A tryptophan in a loop, set beside strands carrying aromatic and acidic side chains, marks this site on a bacterial protein of the SMI1/KNR4 family (SUKH-1).

Target sequence: MFNKCAIKLTIEDIQEVENLIHLNFPKDFIDHYLKYNGGVPPRTYFYMEEYETFVEISSFKSIKYKSDSEDPRIEDTYQNLSIEKNIIPKNMLPFAMDWGGNLFCMNVETEDIYIIYLDLGEVNESNGSIRFLINGFSNFLDNLEENGDE

The starting design is a 94-residue minibinder: MTSKEIVESVVRMLEKAKELAEKPKWGIPEEVKEGVREALENAKKVDVNLSLEEAKEKLRDIVEKLLEIINSLPPHEEFPFIKFPLYKALYKLR

Backbone model:
Amino acid sequence: MFNKCAIKLTIEDIQEVENLIHLNFPKDFIDHYLKYNGGVPPRTYFYMEEYETFVEISSFKSIKYKSDSEDPRIEDTYQNLSIEKNIIPKNMLPFAMDWGGNLFCMNVETEDIYIIYLDLGEVNESNGSIRFLINGFSNFLDNLEENGDE
Amino acid sequence: MTSKEIVESVVRMLEKAKELAEKPKWGIPEEVKEGVREALENAKKVDVNLSLEEAKEKLRDIVEKLLEIINSLPPHEEFPFIKFPLYKALYKLR
């Protein structure tokens, strides 16, 4: 159960944002956002086997309605970083962030989930700024863990 | 939250940063390793009898100085993992 979610969405709300940013969201992503618009998951850690350590979600970004945190919505982030600044690839949907403002993104065509680091220079695959996590939004949620170090 | 509790929390986060910075496989520059060790030692010395806001200010200065050291260096693929506990510490110190 996610907490601190923004106002609940209708399917029409999601369709409006899809049209605004010209992306088609996968069904499992839509189904999730119809239940929980942004917020903080009950388990926030994802284990990266290659690095033998975790990345942590600070929050999921909302659609249409802002959360209490005042963080930018998905569409605001996409417009700023993909369209205006050409920093993240056009097929990457930024749906969550870590404590440093780095982005968890979904490739809407393949449904692959990535973390994109904004502090390693130009965003590209050759410098490690785009890192694959798992295929599928639901699989990503299912693989979130509690922090065993605490 | 007490000043003792916030000092202990930030020390744990710096201990995590130290563990990560010292992973042999990552090849972290010595300046970062020395910076983390110094930040950790300085955080341990913060007087727990200070007011909460005074303790937070000292701890914030320590963590920000360490981030400045890391950010002054050429990007390194593993720096995000070392910076992660530092950002979490700054959130607690807000």

Its fourth helix runs across the site from target Y51 to that tryptophan, W99. All structures and effects here are model predictions, untested by experiment. Each variant is built on and compared with the working design, the best one so far.

## Variant 1: P75K+E77N

Both mutations fall in the binder loop before helix 4. P75 rests on target L120. E77 packs against and hydrogen-bonds to target Y51, makes a backbone hydrogen bond with target R131, and lies near the like-charged target E50.

The pair leaves a weaker predicted binder, with no reliable placement on the target. Losing proline's rigidity may contribute, but the two effects cannot be separated.

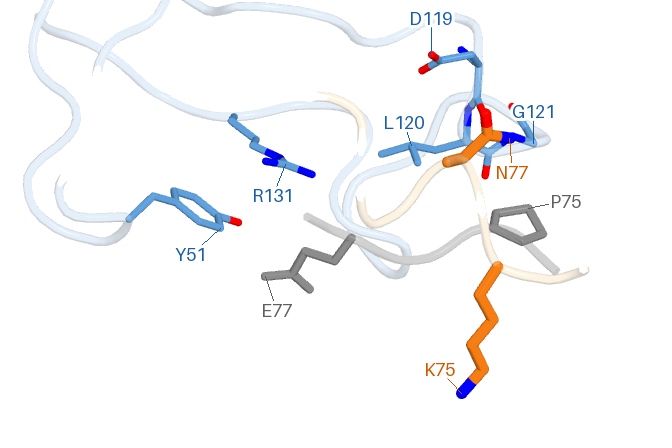
P75K+E77N overlaid on the earlier pose near target Y51, L120 and R131, with old side chains gray, new ones orange and target residues blue. The close-ups each come from a single predicted structure, whose polar contacts are dashed; the text counts only contacts that most of the models share.

## Variant 2: Y91V

Binder Y91, in helix 4, lies against target W99. Modelled with valine there, the design binds less well and has no clear binding position. A short, branched side chain probably cannot reach far enough to cover the tryptophan ring.

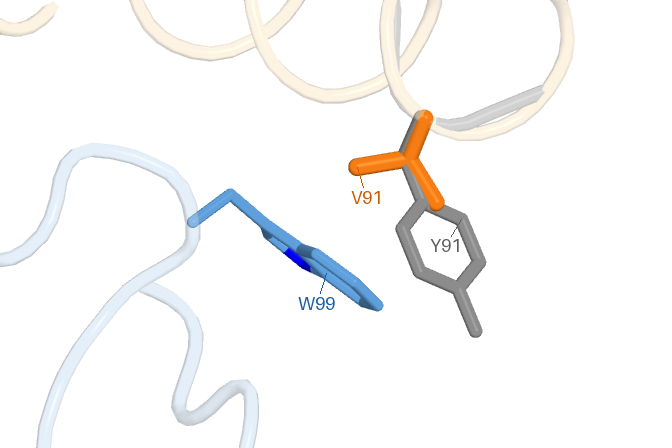
Y91V overlaid on the earlier pose, beside target W99.

## Variant 3: E77Q

This mutation turns binder E77, which touches target Y51 and R131 and sits near E50, into a neutral amide of similar size. The binder is predicted to hold the target better, and E77Q enters the working design.

Q77 keeps the backbone hydrogen bond to R131 and packs against target N127 instead of Y51. The likely benefit is relief from repulsion between two nearby carboxylates.

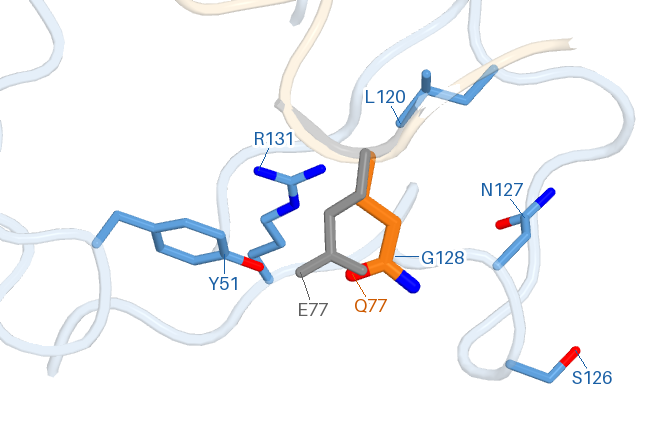
E77Q with target Y51, N127 and R131.

## Variant 4: L20I+K83I

Binder L20, in helix 1, only grazes target T53, while K83, in helix 4, forms a salt bridge with target D119. Following the two mutations, the modelled complex is far less stable and its arrangement is uncertain.

Isoleucine cannot pair with an aspartate, so the missing bridge is the natural suspect, although L20I could also disturb the binder's own packing.

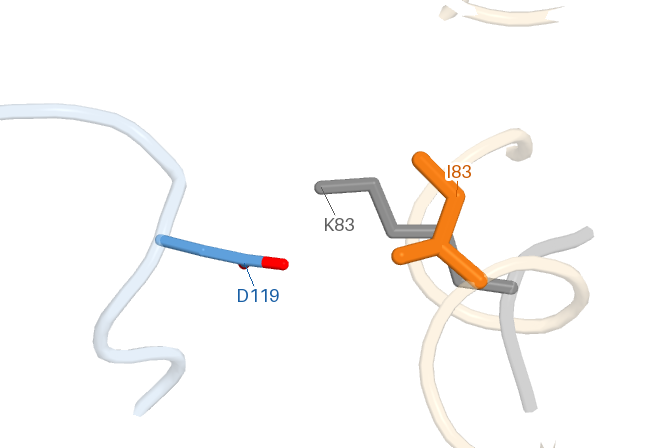
K83I beside target D119.

## Variant 5: F81Y

Binder F81, in helix 4, sits against target M48, Y51 and T53. Adding a hydroxyl to its ring sharply diminishes predicted affinity, and no convincing pose emerges. The spot is plausibly snug and largely nonpolar, so the hydroxyl would either crowd it or be buried without a good partner.

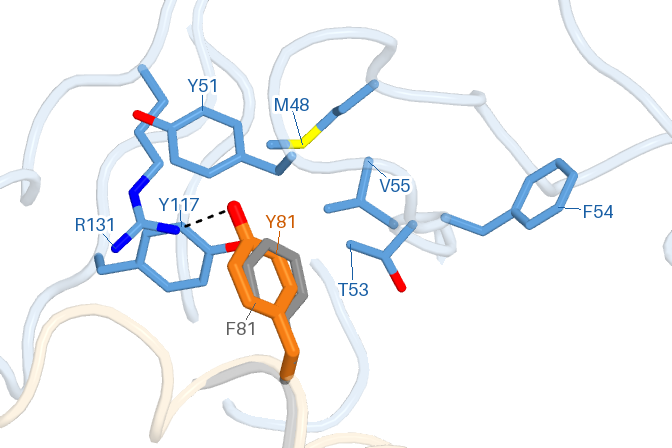
F81Y among target M48, Y51, T53 and V55.

## Variant 6: H76K

Binder H76, in the loop before helix 4, makes only glancing contact with target L120. With lysine, the predicted interaction is much poorer than the working design's, and the binder cannot be placed with confidence. So small a contact does not explain the loss; histidine may help shape the loop.

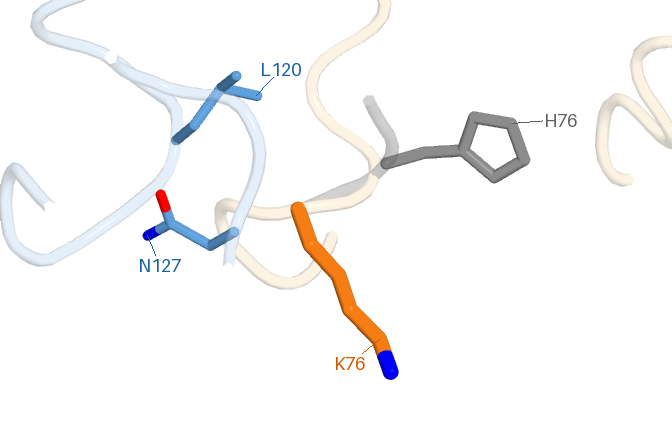
H76K overlaid on the earlier pose, near target L120 and N127.

## Variant 7: F81H

Histidine now replaces the binder phenylalanine that packs against target M48, Y51 and T53. The result is a weaker predicted binder.

H81 still touches T53 and gains a hydrogen bond to target R131, but gives up M48 and Y51. Together with F81Y, this suggests that the spot prefers a nonpolar ring, and that one hydrogen bond does not repay the lost packing.

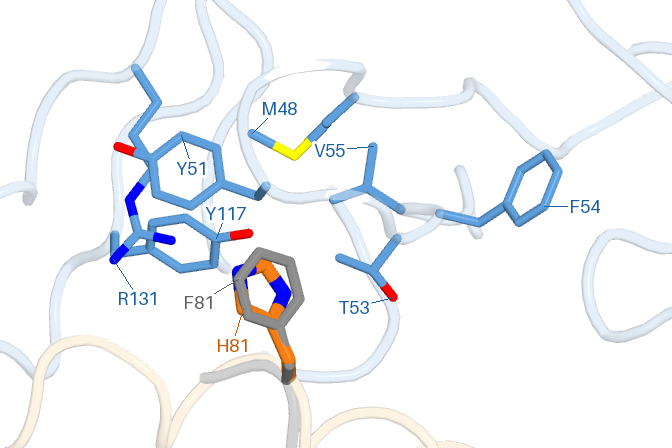
F81H with target M48, Y51, T53 and R131.

## Variant 8: P85R

Binder P85 lies within helix 4 and has no lasting contact with the target. The arginine variant is modelled as a much stronger binder and becomes the working design.

R85 hydrogen-bonds to the backbone of target F54 and forms a salt bridge with target D149, which loses its bridge to binder K16. Elsewhere, binder K23 pairs with target E52, binder Q77 hydrogen-bonds to the backbone of target N127, and binder F81 adds target V55 to its packing. Arginine's reach and charge probably let it tie a strand to a nearby acid. Removing proline may also regularize the helix.

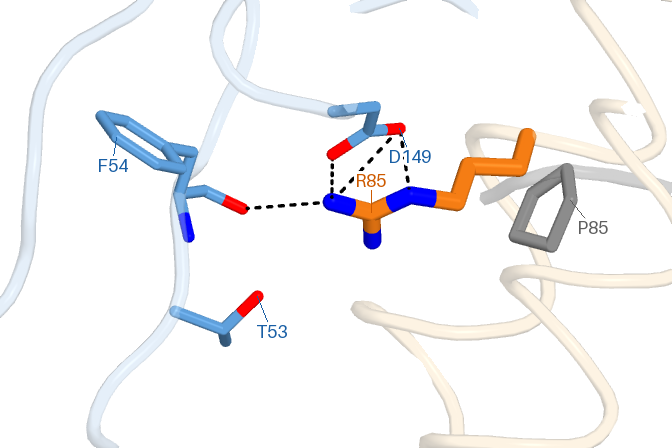
P85R with target T53, F54 and D149.

## Variant 9: E78F+F84W

Both positions are in binder helix 4. E78 now just brushes target Y51, while F84 packs against target F54, V55, E56 and W99. With both mutations, the design is expected to bind better, and both are carried forward.

F78 packs against Y51. W84 keeps V55, E56 and W99, reaches target Y45, and hydrogen-bonds to the F54 backbone, while binder Q77 loses its bond to target N127. Broader aromatic contact and tryptophan's ring NH offer plausible explanations, but neither mutation can be credited alone.

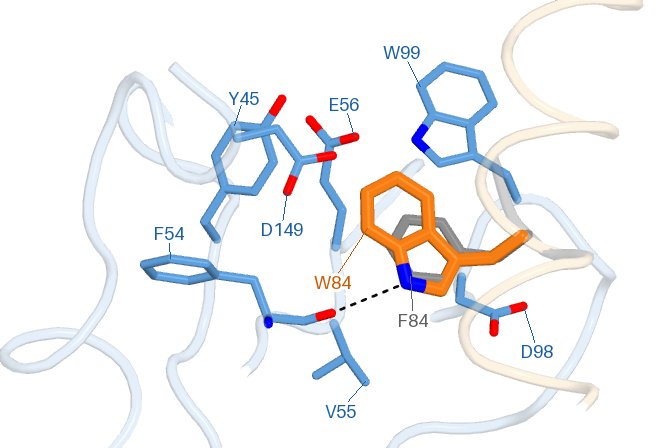
F84W among target Y45, F54, V55, E56 and W99.

## Variant 10: K23R+Y87F

Binder K23, in a loop, forms a salt bridge with target E52, and Y87, in helix 4, covers target W99 and G100. Following these mutations, the modelled complex is about equally stable, so the working design stays.

R23 trades the bridge for hydrogen bonds to the backbone of target Y51 and E52, and F87 keeps both packing partners. The tyrosine hydroxyl appears dispensable, unless opposing effects cancel.

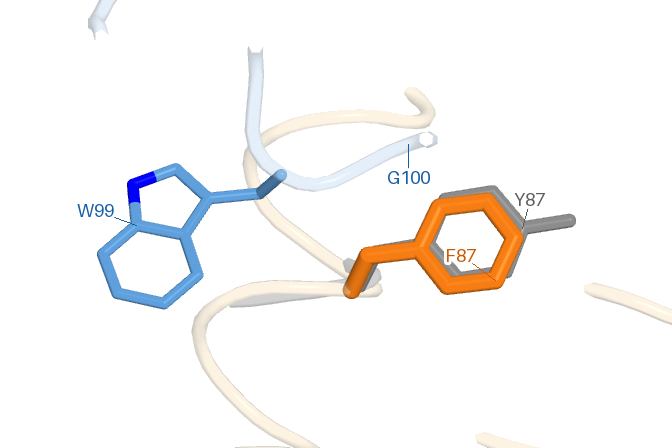
Y87F against target W99 and G100.

## Variant 11: K16P

Binder K16, in helix 1, rests against target D149. Proline here greatly lowers predicted affinity and leaves the docking uncertain. Proline lacks the backbone NH that a helix needs, so distortion of the binder may matter more than the lost contact.

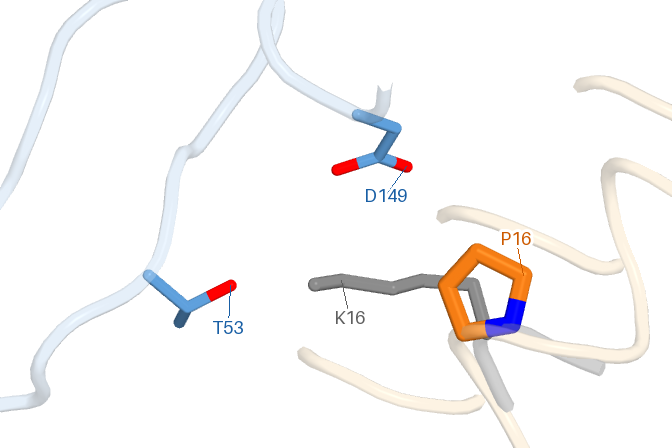
K16P overlaid on the earlier pose, near target T53 and D149.

## Variant 12: K88E+Y91R

In binder helix 4, K88 hydrogen-bonds to target Y45, forms a salt bridge with target E56, and packs against E56 and W99. Binder Y91 also covers W99. The variant's predicted binding falls far below the working design's, with no dependable pose.

K88E would turn attraction to E56 into repulsion, a likely cause, though Y91R may share the blame.

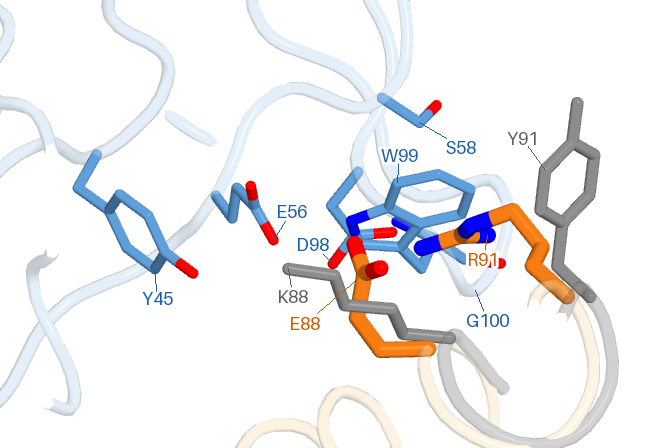
K88E+Y91R overlaid on the earlier pose, near target Y45, E56 and W99.

## Variant 13: Q77M

Binder Q77 now holds the target through its backbone hydrogen bond to R131. Methionine leaves an about equally good predicted binder, and glutamine is retained.

The hydrogen bond survives, as one made by the main chain can. This supports the inference that E77Q helps by removing a charge, with the amide itself adding little.

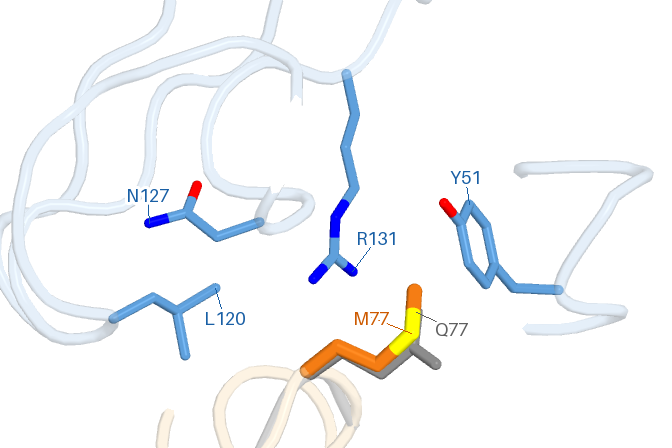
Q77M with target Y51, N127 and R131.

## Variant 14: Y91M

Methionine replaces binder Y91, the tyrosine lying on target W99. The modelled binding is essentially unchanged, and the working design keeps tyrosine.

M91 still packs against W99. Set beside Y91V, this suggests that the position needs nonpolar reach and can do without a ring.

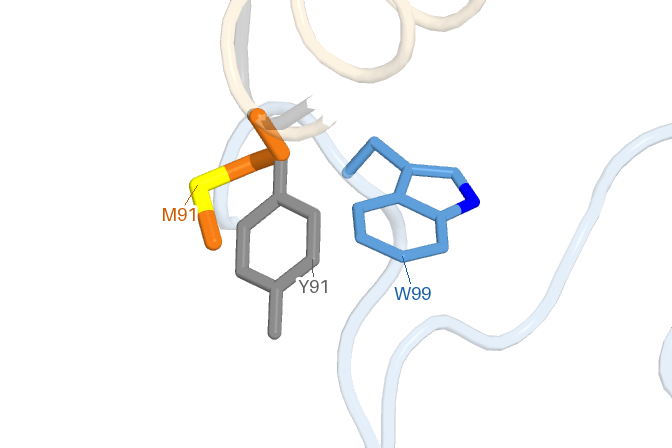
Y91M beside target W99.

## Variant 15: R85S

Binder R85 hydrogen-bonds to target T53 and the F54 backbone, and pairs with target D149. With serine in its place, the design is predicted to bind far worse.

S85 makes no persistent target contact. Binder K16 also loses target D149, and binder W84 loses target V55. Since serine restores the backbone NH just as arginine does, the gain from P85R probably depends on the arginine side chain, beyond mere removal of proline.

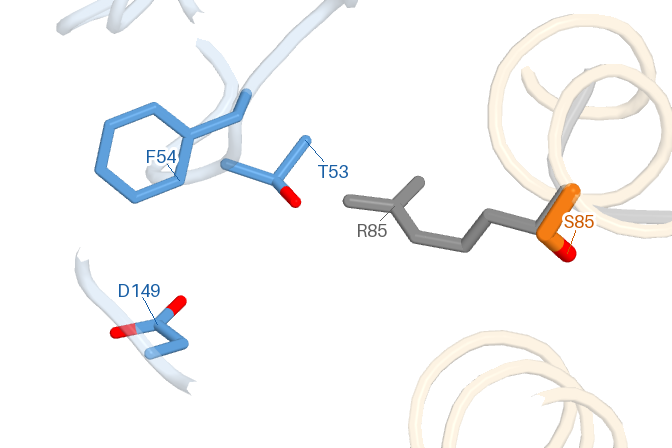
R85S with target T53, F54 and D149.

## Variant 16: P80D+R85Q

In binder helix 4, P80 nestles against target Y117 and L120, while R85 links target T53, F54 and D149. Following both mutations, the modelled complex is much less stable, and the binder has no well-defined position.

Aspartate would bring a charge to a hydrophobic patch near target D119, and glutamine cannot form a salt bridge with D149. Either could account for the loss.

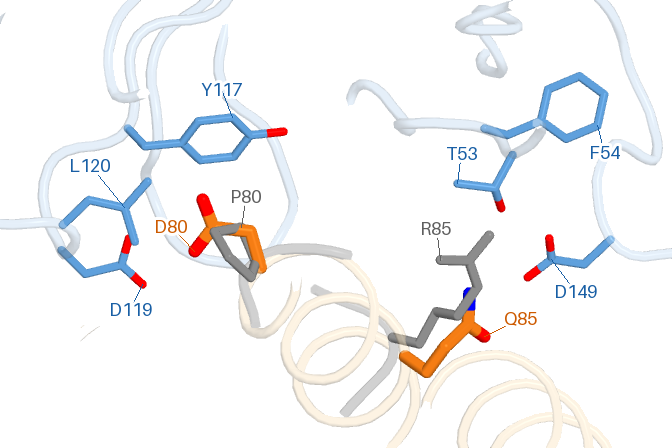
P80D+R85Q overlaid on the earlier pose, near target F54, Y117, L120 and D149.

## What the target favors

The best design overall is variant 9, carrying E77Q+E78F+F84W+P85R: MTSKEIVESVVRMLEKAKELAEKPKWGIPEEVKEGVREALENAKKVDVNLSLEEAKEKLRDIVEKLLEIINSLPPHQFFPFIKWRLYKALYKLR

It is predicted to bind far better than the starting design, with a confidently modelled interface.

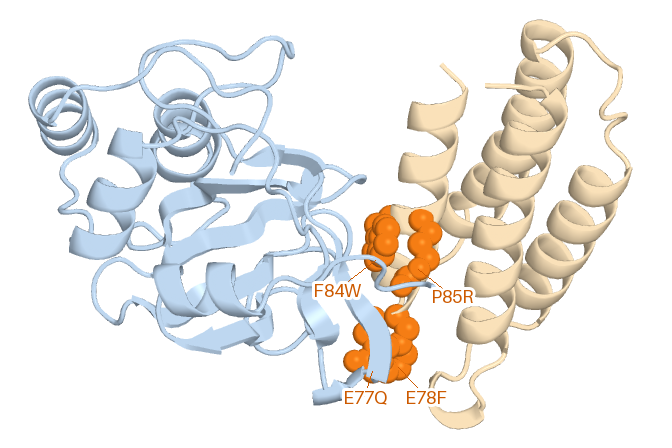
The final complex, with the target pale blue, the binder pale orange and side chains that differ from the start as orange spheres.

The predictions favor an interface carried by binder helix 4. Position 81 does best with phenylalanine against target M48, Y51, T53 and V55, and position 85 with arginine reaching the target's F54 backbone and D149. F78 on target Y51 and W84 between target Y45 and W99 are favored as a pair. Target W99 is further covered by an aromatic ring at binder position 87 and a long, largely nonpolar side chain at 91.

Around this core, the models favor neutral glutamine or methionine at binder position 77. They also support keeping K83 and K88 opposite target D119 and E56, and P75 and P80 against target L120, although these four are changed only alongside other mutations.

In the binder, the predictions argue against acidic side chains facing the target's acids, polar groups on the ring at 81, short side chains at 85 or 91, proline at 16 and lysine at 76.